User: The target is a YCII-related domain protein from Actinomycetes.

Target sequence: MKYLLIMHMDPALWESLAAERQQEVFDGHDTFQEVIRESGEMVVTKALDFPVNTVTVKVRNGAVETAQGPYVPHESFLCGYYVVDVPSKERAVELAALIPDAKLTAVEVREVIHEAGAVV

Starting nanobody, numbered sequentially along the chain: QVQLVESGGGLVQVGGSLRLSCVVSGSIFIIRNVGWYRQAPGKRREMVADISPFGGTKYAGSVKGRFTISRDNAKKTSYLQMNNVKPEDTGVYYCRLASFSSYWGQGTQVTVSS

Modelled complex:
């Protein structure tokens, strides 16, 4: 069973952290990656650019419209995710709890219900 | 593969100025903190300055008011402006990109002469 473990960035919270706390986040991600590589549960991880660099695209009456910024602006935002392949939802929740972001903001655990793909 | 290359080190007189650069090969630079660290002979590597992707800066007490960290996202480069340098600032300076696996440069030597 595959799950997305979805991480969120809160810039105001991040800026409020002492340097030691910020360092713990970086080290915790290194540790977490070792855990899931050694267990064979890691599928992929992606980090995304920030919302200020997002282009939102709509099509209305056959016309393409573009706007700078995210569709739904918010103080915190999706900044990255892990895809894990695990035997159960309980294991996915256990893994999410090891991600440093779970202590700061939150990690969403969302099942991959369907996969279809070309070359990716 | 992320690579970090420091430059701008060398000999500088006490009270002088020097600007270090760290060029990062990879767009992950844009979304991560960049730190500058130094290691004096016989001492442990210590944090000197850090800059977040949002522009927040932090400094070691020993360099605050004398050093300025900055970043240029278009060039994927961090700068450390060292002003009013002291003999205690002598050492190898390293840049670090905070990531899932922390990335370090090879270092650039700074020598402060009296």

Advisor: The structures and effects discussed here are predictions from a structural model, plausible but untested by experiment.

User: What does I31M+K58D do to the nanobody?

Advisor: Predicted affinity is much lower. In the parent sequence, I31 in CDR1 rests against target F50, while K58 in CDR2 hydrogen-bonds to the backbone of target L17 and lies along A18 and A19. The variant has no reliable binding pose. Aspartate is short and cannot donate that hydrogen bond, which may matter, but the methionine could also contribute.

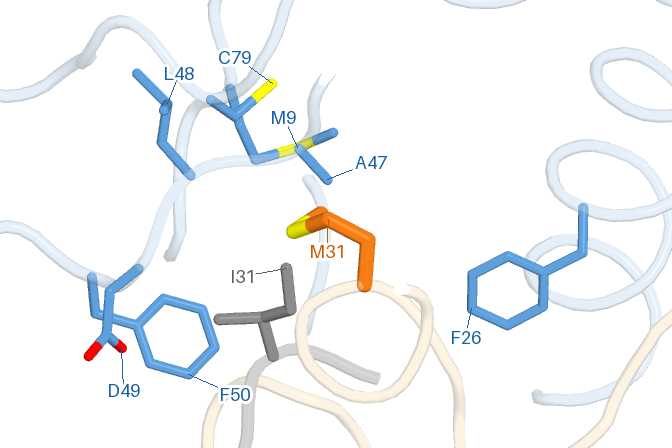
I31M near target F26, A47 and F50, with the old side chain in gray, the new one in orange and target residues in blue. Throughout, dashed lines are the polar contacts of just the one model drawn; the text counts only contacts that most of the models share.

User: How about S52G+F54Q in CDR2?

Advisor: This variant comes out far behind in the prediction, and its placement is uncertain. The parent's S52 hydrogen-bonds to target E15, and F54 nestles among target M9, P11, W14, E15 and F50. Glycine removes the hydroxyl and glutamine brings a polar amide to a largely hydrophobic patch, so either could be responsible.

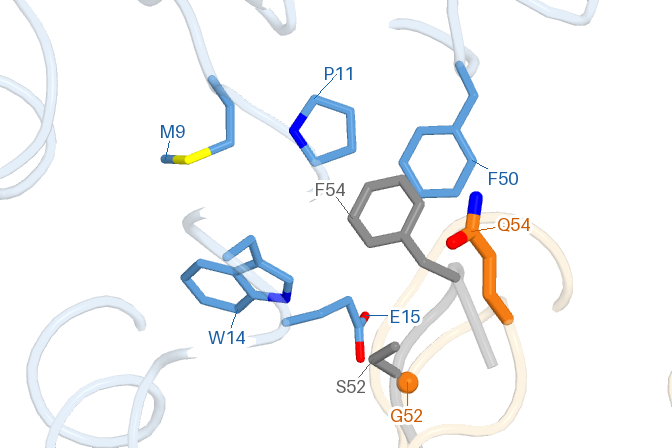
S52G+F54Q with target M9, P11, W14, E15 and F50.

User: And F54Y alone?

Advisor: Predicted affinity drops sharply, and the model finds no convincing pose. Tyrosine keeps the ring and adds only a hydroxyl. The patch around target M9, W14 and F50 probably lacks either the room or a hydrogen-bond partner for it.

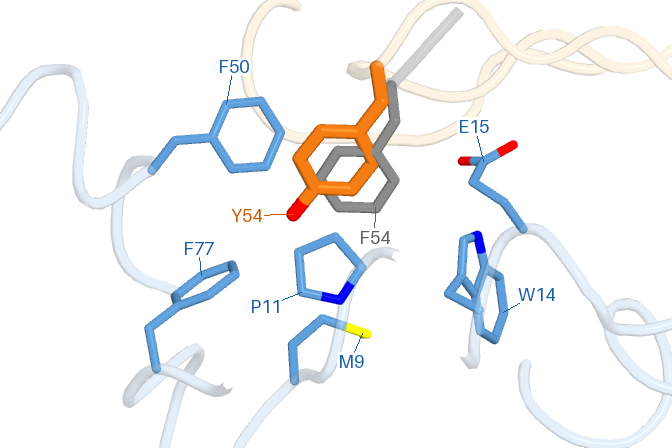
F54Y among target M9, P11, W14, E15, F50 and F77.

User: What happens next door, with G55K?

Advisor: It comes out about level in the prediction. G55 only grazes target E15, and the lysine makes no lasting contact, presumably facing solvent. Elsewhere, binder F100 gains contact with target F26, while K58 loses its packing on target A18 and A19. The parent sequence stays as it is.

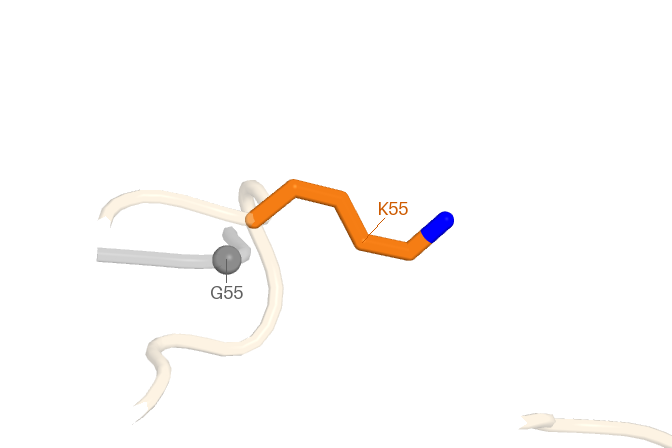
G55K, with no target residue close enough to be drawn.

User: What about P53V?

Advisor: The variant falls far behind in the prediction, with no dependable pose. P53 in CDR2 sits against target F50. Valine is also hydrophobic, so the loss suggests that proline's ring matters, either for its fit or for restraining the backbone that presents binder F54.

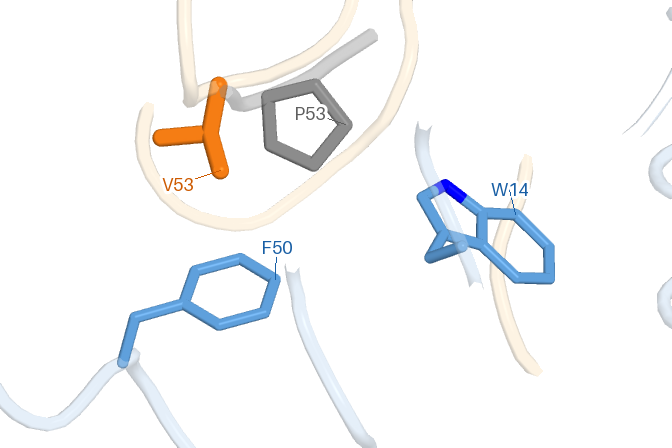
P53V beside target W14 and F50.

User: How does F54S+S102N fare?

Advisor: Its predicted affinity is far lower, and its pose is unresolved. Serine gives up the ring that packs against target M9, W14 and F50, whereas S102 in CDR3 only brushes target D30. Given the F54Y result, position 54 is the likelier cause, though the pair does not separate them.

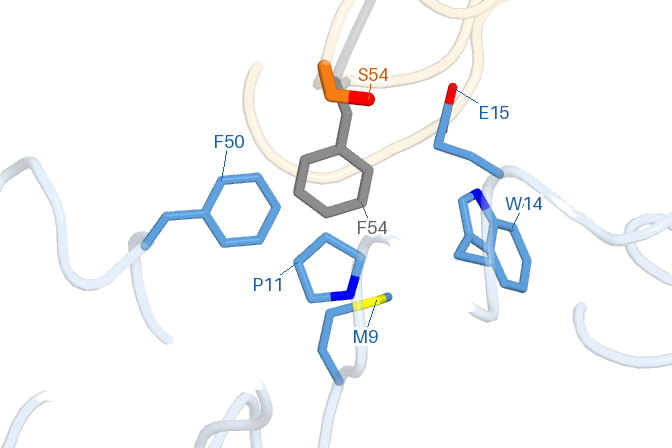
F54S overlaid on the parent's pose, with target M9, P11, W14, E15 and F50.

User: What does N33I do in CDR1?

Advisor: It comes out well behind in the prediction, a large loss that leaves no trustworthy pose. N33 hydrogen-bonds to target W14 and Q22 and also packs against W14. Isoleucine is similar in size but branched and nonpolar, so it probably leaves those partners unsatisfied.

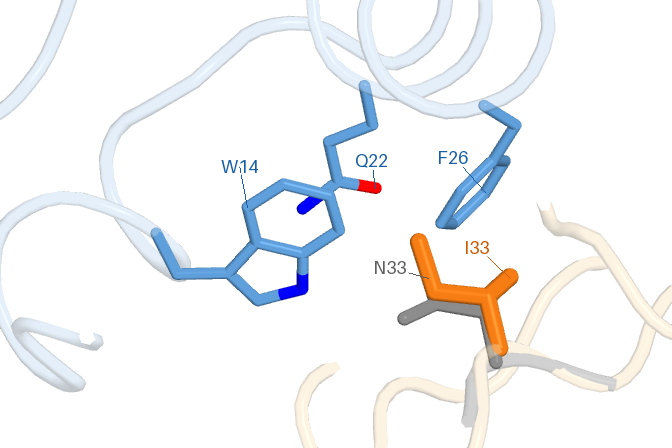
N33I overlaid on the parent's pose, near target W14, Q22 and F26.

User: And A98M+F100L in CDR3?

Advisor: This variant comes out ahead in the prediction. A98 touches only target F26, while methionine also reaches Q22 and Q23 on the same helix. Leucine at 100 keeps the contact with target H29 but gives up Q33. Binder K58 loses its packing on target A19, and S101 loses its backbone hydrogen bond to target D30. Fuller coverage of the helix may outweigh these losses, though neither substitution can be credited alone. Both carry forward into the new parent sequence.

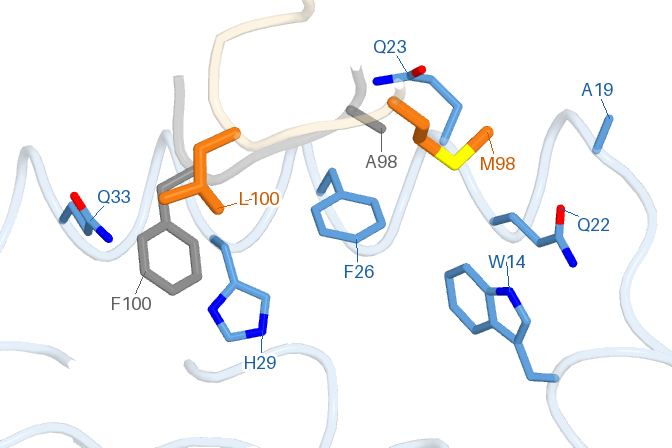
A98M+F100L along target Q22, Q23, F26, H29 and Q33.

User: What does M98H do to that parent?

Advisor: Predicted affinity is much lower. Histidine still packs on target Q23 and F26 and even adds a hydrogen bond to Q23, but it loses Q22. A rigid, polar ring may fit this surface less well than flexible methionine, and a new hydrogen bond need not repay the cost of shedding water.

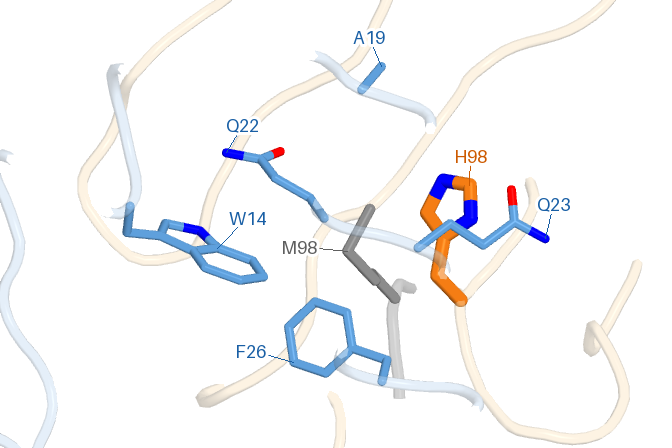
M98H with target Q22, Q23 and F26.

User: How about I31Y+G56S?

Advisor: The prediction puts it far behind, without a settled pose. Tyrosine is much bulkier than the isoleucine lying against target F50. G56 in CDR2 hydrogen-bonds through its backbone to target E15, possibly in a conformation that serine adopts less easily. Either change could disturb the fit.

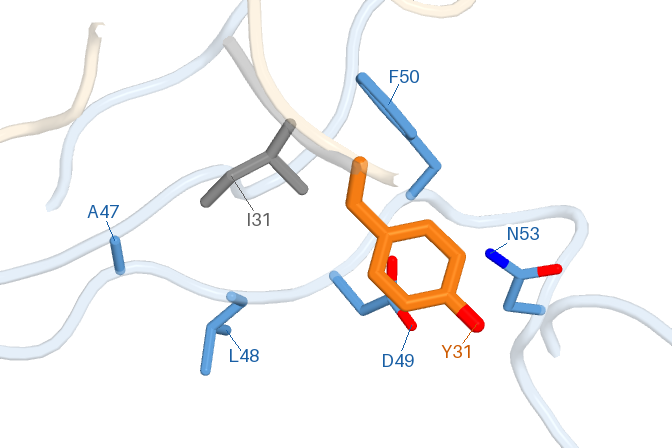
I31Y near target A47, L48, D49 and F50.

User: What comes of R96Y+L100I?

Advisor: Predicted affinity is higher. R96 in CDR3 hydrogen-bonds to target Q23, and the tyrosine replacing it has no persistent target contact. Isoleucine at 100 keeps target H29 and adds D30. Its branching may suit the helix better, but the contacts do not show which substitution helps. The arginine's bond is evidently dispensable here, and this variant becomes the parent sequence.

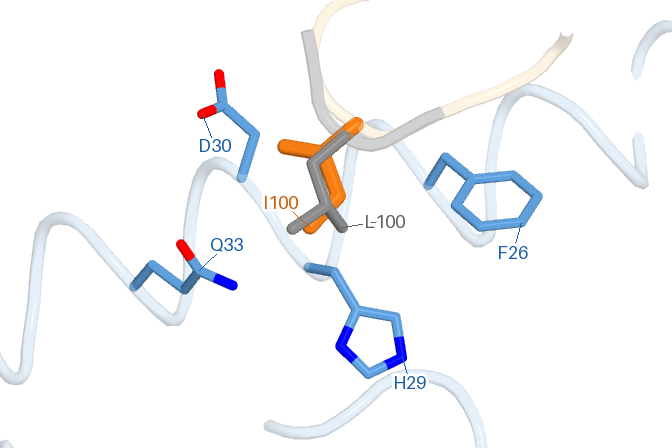
L100I with target F26, H29, D30 and Q33.

User: And N33V+S101A?

Advisor: It comes out far behind in the prediction and cannot be placed with confidence. Valine cannot make the hydrogen bonds from N33 to target W14 and Q22, while S101 in CDR3 now only skims target D30. The result resembles N33I, which points to position 33 as the probable cause.

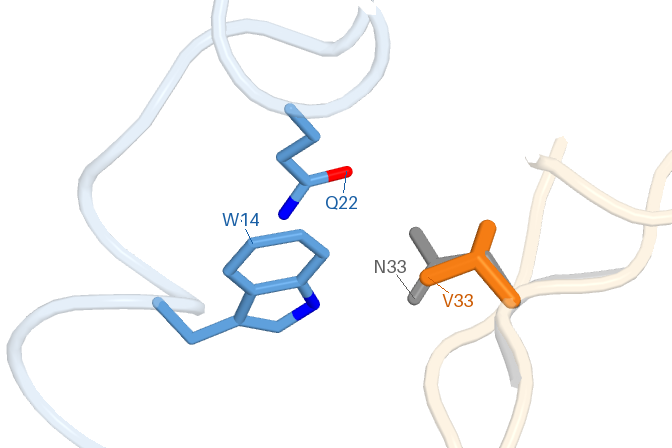
N33V overlaid on the parent's pose, beside target W14 and Q22.

User: What about N33Y+S52Y?

Advisor: Predicted affinity falls steeply, and no clear pose emerges. N33 bonds to target W14 and Q22, and S52 to target E15. Tyrosine can hydrogen-bond too, but its hydroxyl sits much farther from the backbone, so the rings probably overshoot these partners and crowd the interface.

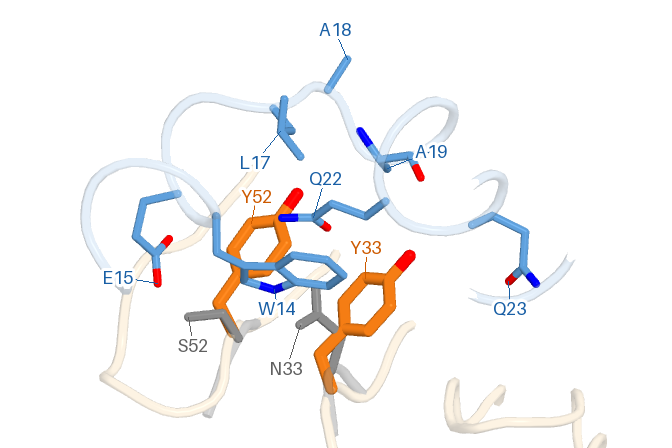
N33Y+S52Y overlaid on the parent's pose, near target W14, E15 and Q22.

User: How does R32K+I100W compare?

Advisor: The variant trails by a wide margin in the prediction. Lysine at 32 in CDR1 packs on target F26, as arginine does. Tryptophan at 100 keeps target H29 but trades D30 for F26. Its large ring may sit awkwardly on the helix, although the lysine cannot be ruled out.

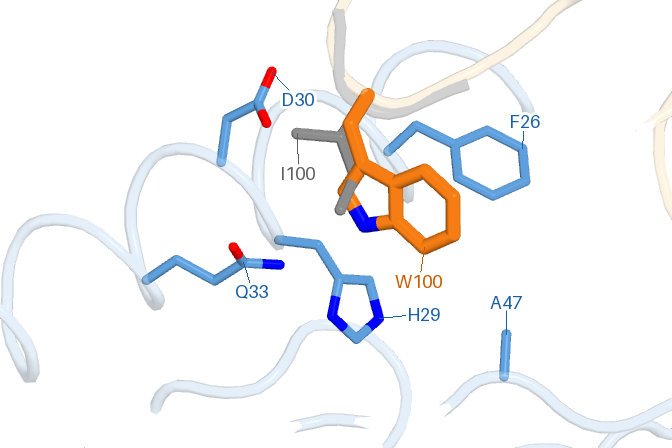
I100W with target F26, H29, D30, Q33 and A47.

User: And I31L+P53A?

Advisor: Predicted affinity is far lower, with no credible pose. I31 and P53 both lean on target F50. Leucine shifts the branch point and alanine removes the proline ring. As with P53V, losing proline may be enough, so the effect of leucine remains unclear.

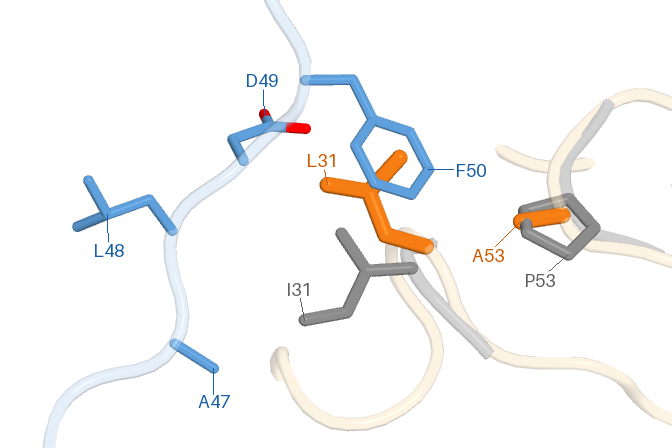
I31L+P53A overlaid on the parent's pose, near target A47, L48, D49 and F50.

User: What does R32A do?

Advisor: It comes out ahead in the prediction. Arginine packs on target F26, whereas alanine makes no stable contact. Other residues adjust: binder I31 reaches target A47, N33 picks up target F26, and the I100 backbone hydrogen-bonds to target Q33. In exchange, binder F54, M98 and I100 lose contact with target F77, Q22 and D30, respectively. Removing a long, charged side chain may let the loops settle more comfortably around F26. R32A joins the parent sequence.

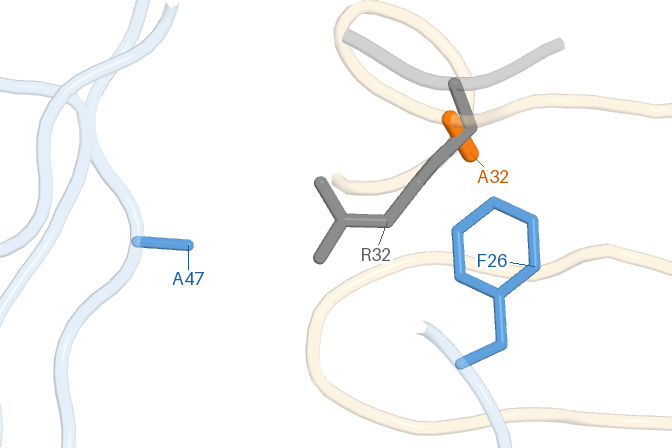
R32A near target F26 and A47.

User: What about K58R+S99K?

Advisor: This variant comes out behind in the prediction. Arginine keeps the hydrogen bond to the target L17 backbone and the packing on A19, adds a bond to the E15 backbone, and loses A18. S99 in CDR3 just grazes target F26, and lysine only lightly touches F26 and M9. Meanwhile, binder I100 loses its packing on target H29, T45 and Y82. The lysine may displace its neighbour, though neither substitution is tested alone.

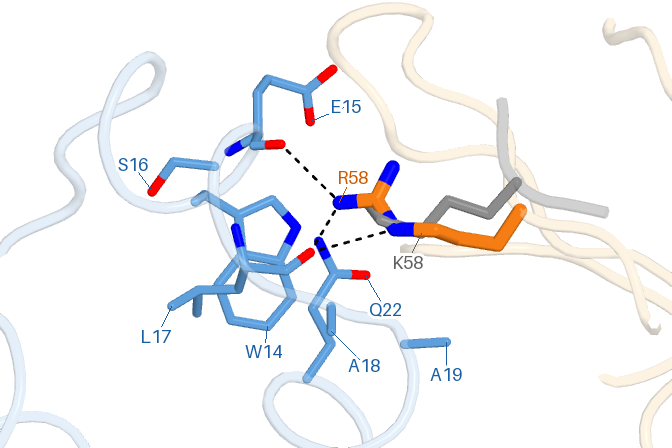
K58R with target E15, L17, A18 and A19.

User: Which design is best overall?

Advisor: The one carrying R32A+R96Y+A98M+F100I relative to the start. It comes out far ahead of the starting nanobody in the prediction, and its interface is modelled with confidence.

Its sequence is: QVQLVESGGGLVQVGGSLRLSCVVSGSIFIIANVGWYRQAPGKRREMVADISPFGGTKYAGSVKGRFTISRDNAKKTSYLQMNNVKPEDTGVYYCYLMSISSYWGQGTQVTVSS

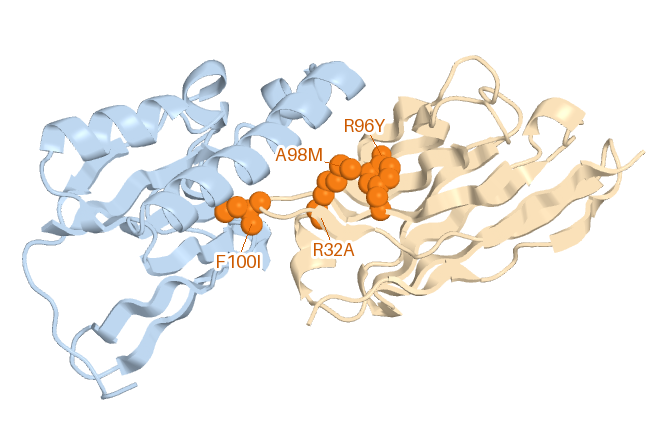
The whole final complex, with the target in pale blue, the binder in pale orange and the side chains that differ from the start as orange spheres.

User: So what does this target want from a binder?

Advisor: The predictions favor keeping a precise core in CDR1 and CDR2. Binder F54 supplies a plain aromatic ring for the patch around target M9, P11, W14 and F50, P53 fits against F50, and N33 offers a compact amide to target W14 and Q22. Even F54Y, P53V or N33I alone sharply lowers predicted affinity.

Around that core, they favor retaining I31 against target A47 and F50, S52 and G56 for hydrogen bonds to target E15, and K58 for the target L17 backbone. That evidence is weaker, because these positions change only in pairs.

In CDR3, the favored side chains are aliphatic and of moderate size: methionine at 98 against target Q23 and F26, and isoleucine at 100 against target H29, T45 and Y82. Alanine is preferred over arginine at 32, position 55 tolerates lysine, and position 96 need not contact the target. The predictions argue against polar groups at 54, nonpolar replacements at 33, histidine at 98 and, less certainly, tryptophan at 100 or lysine at 99.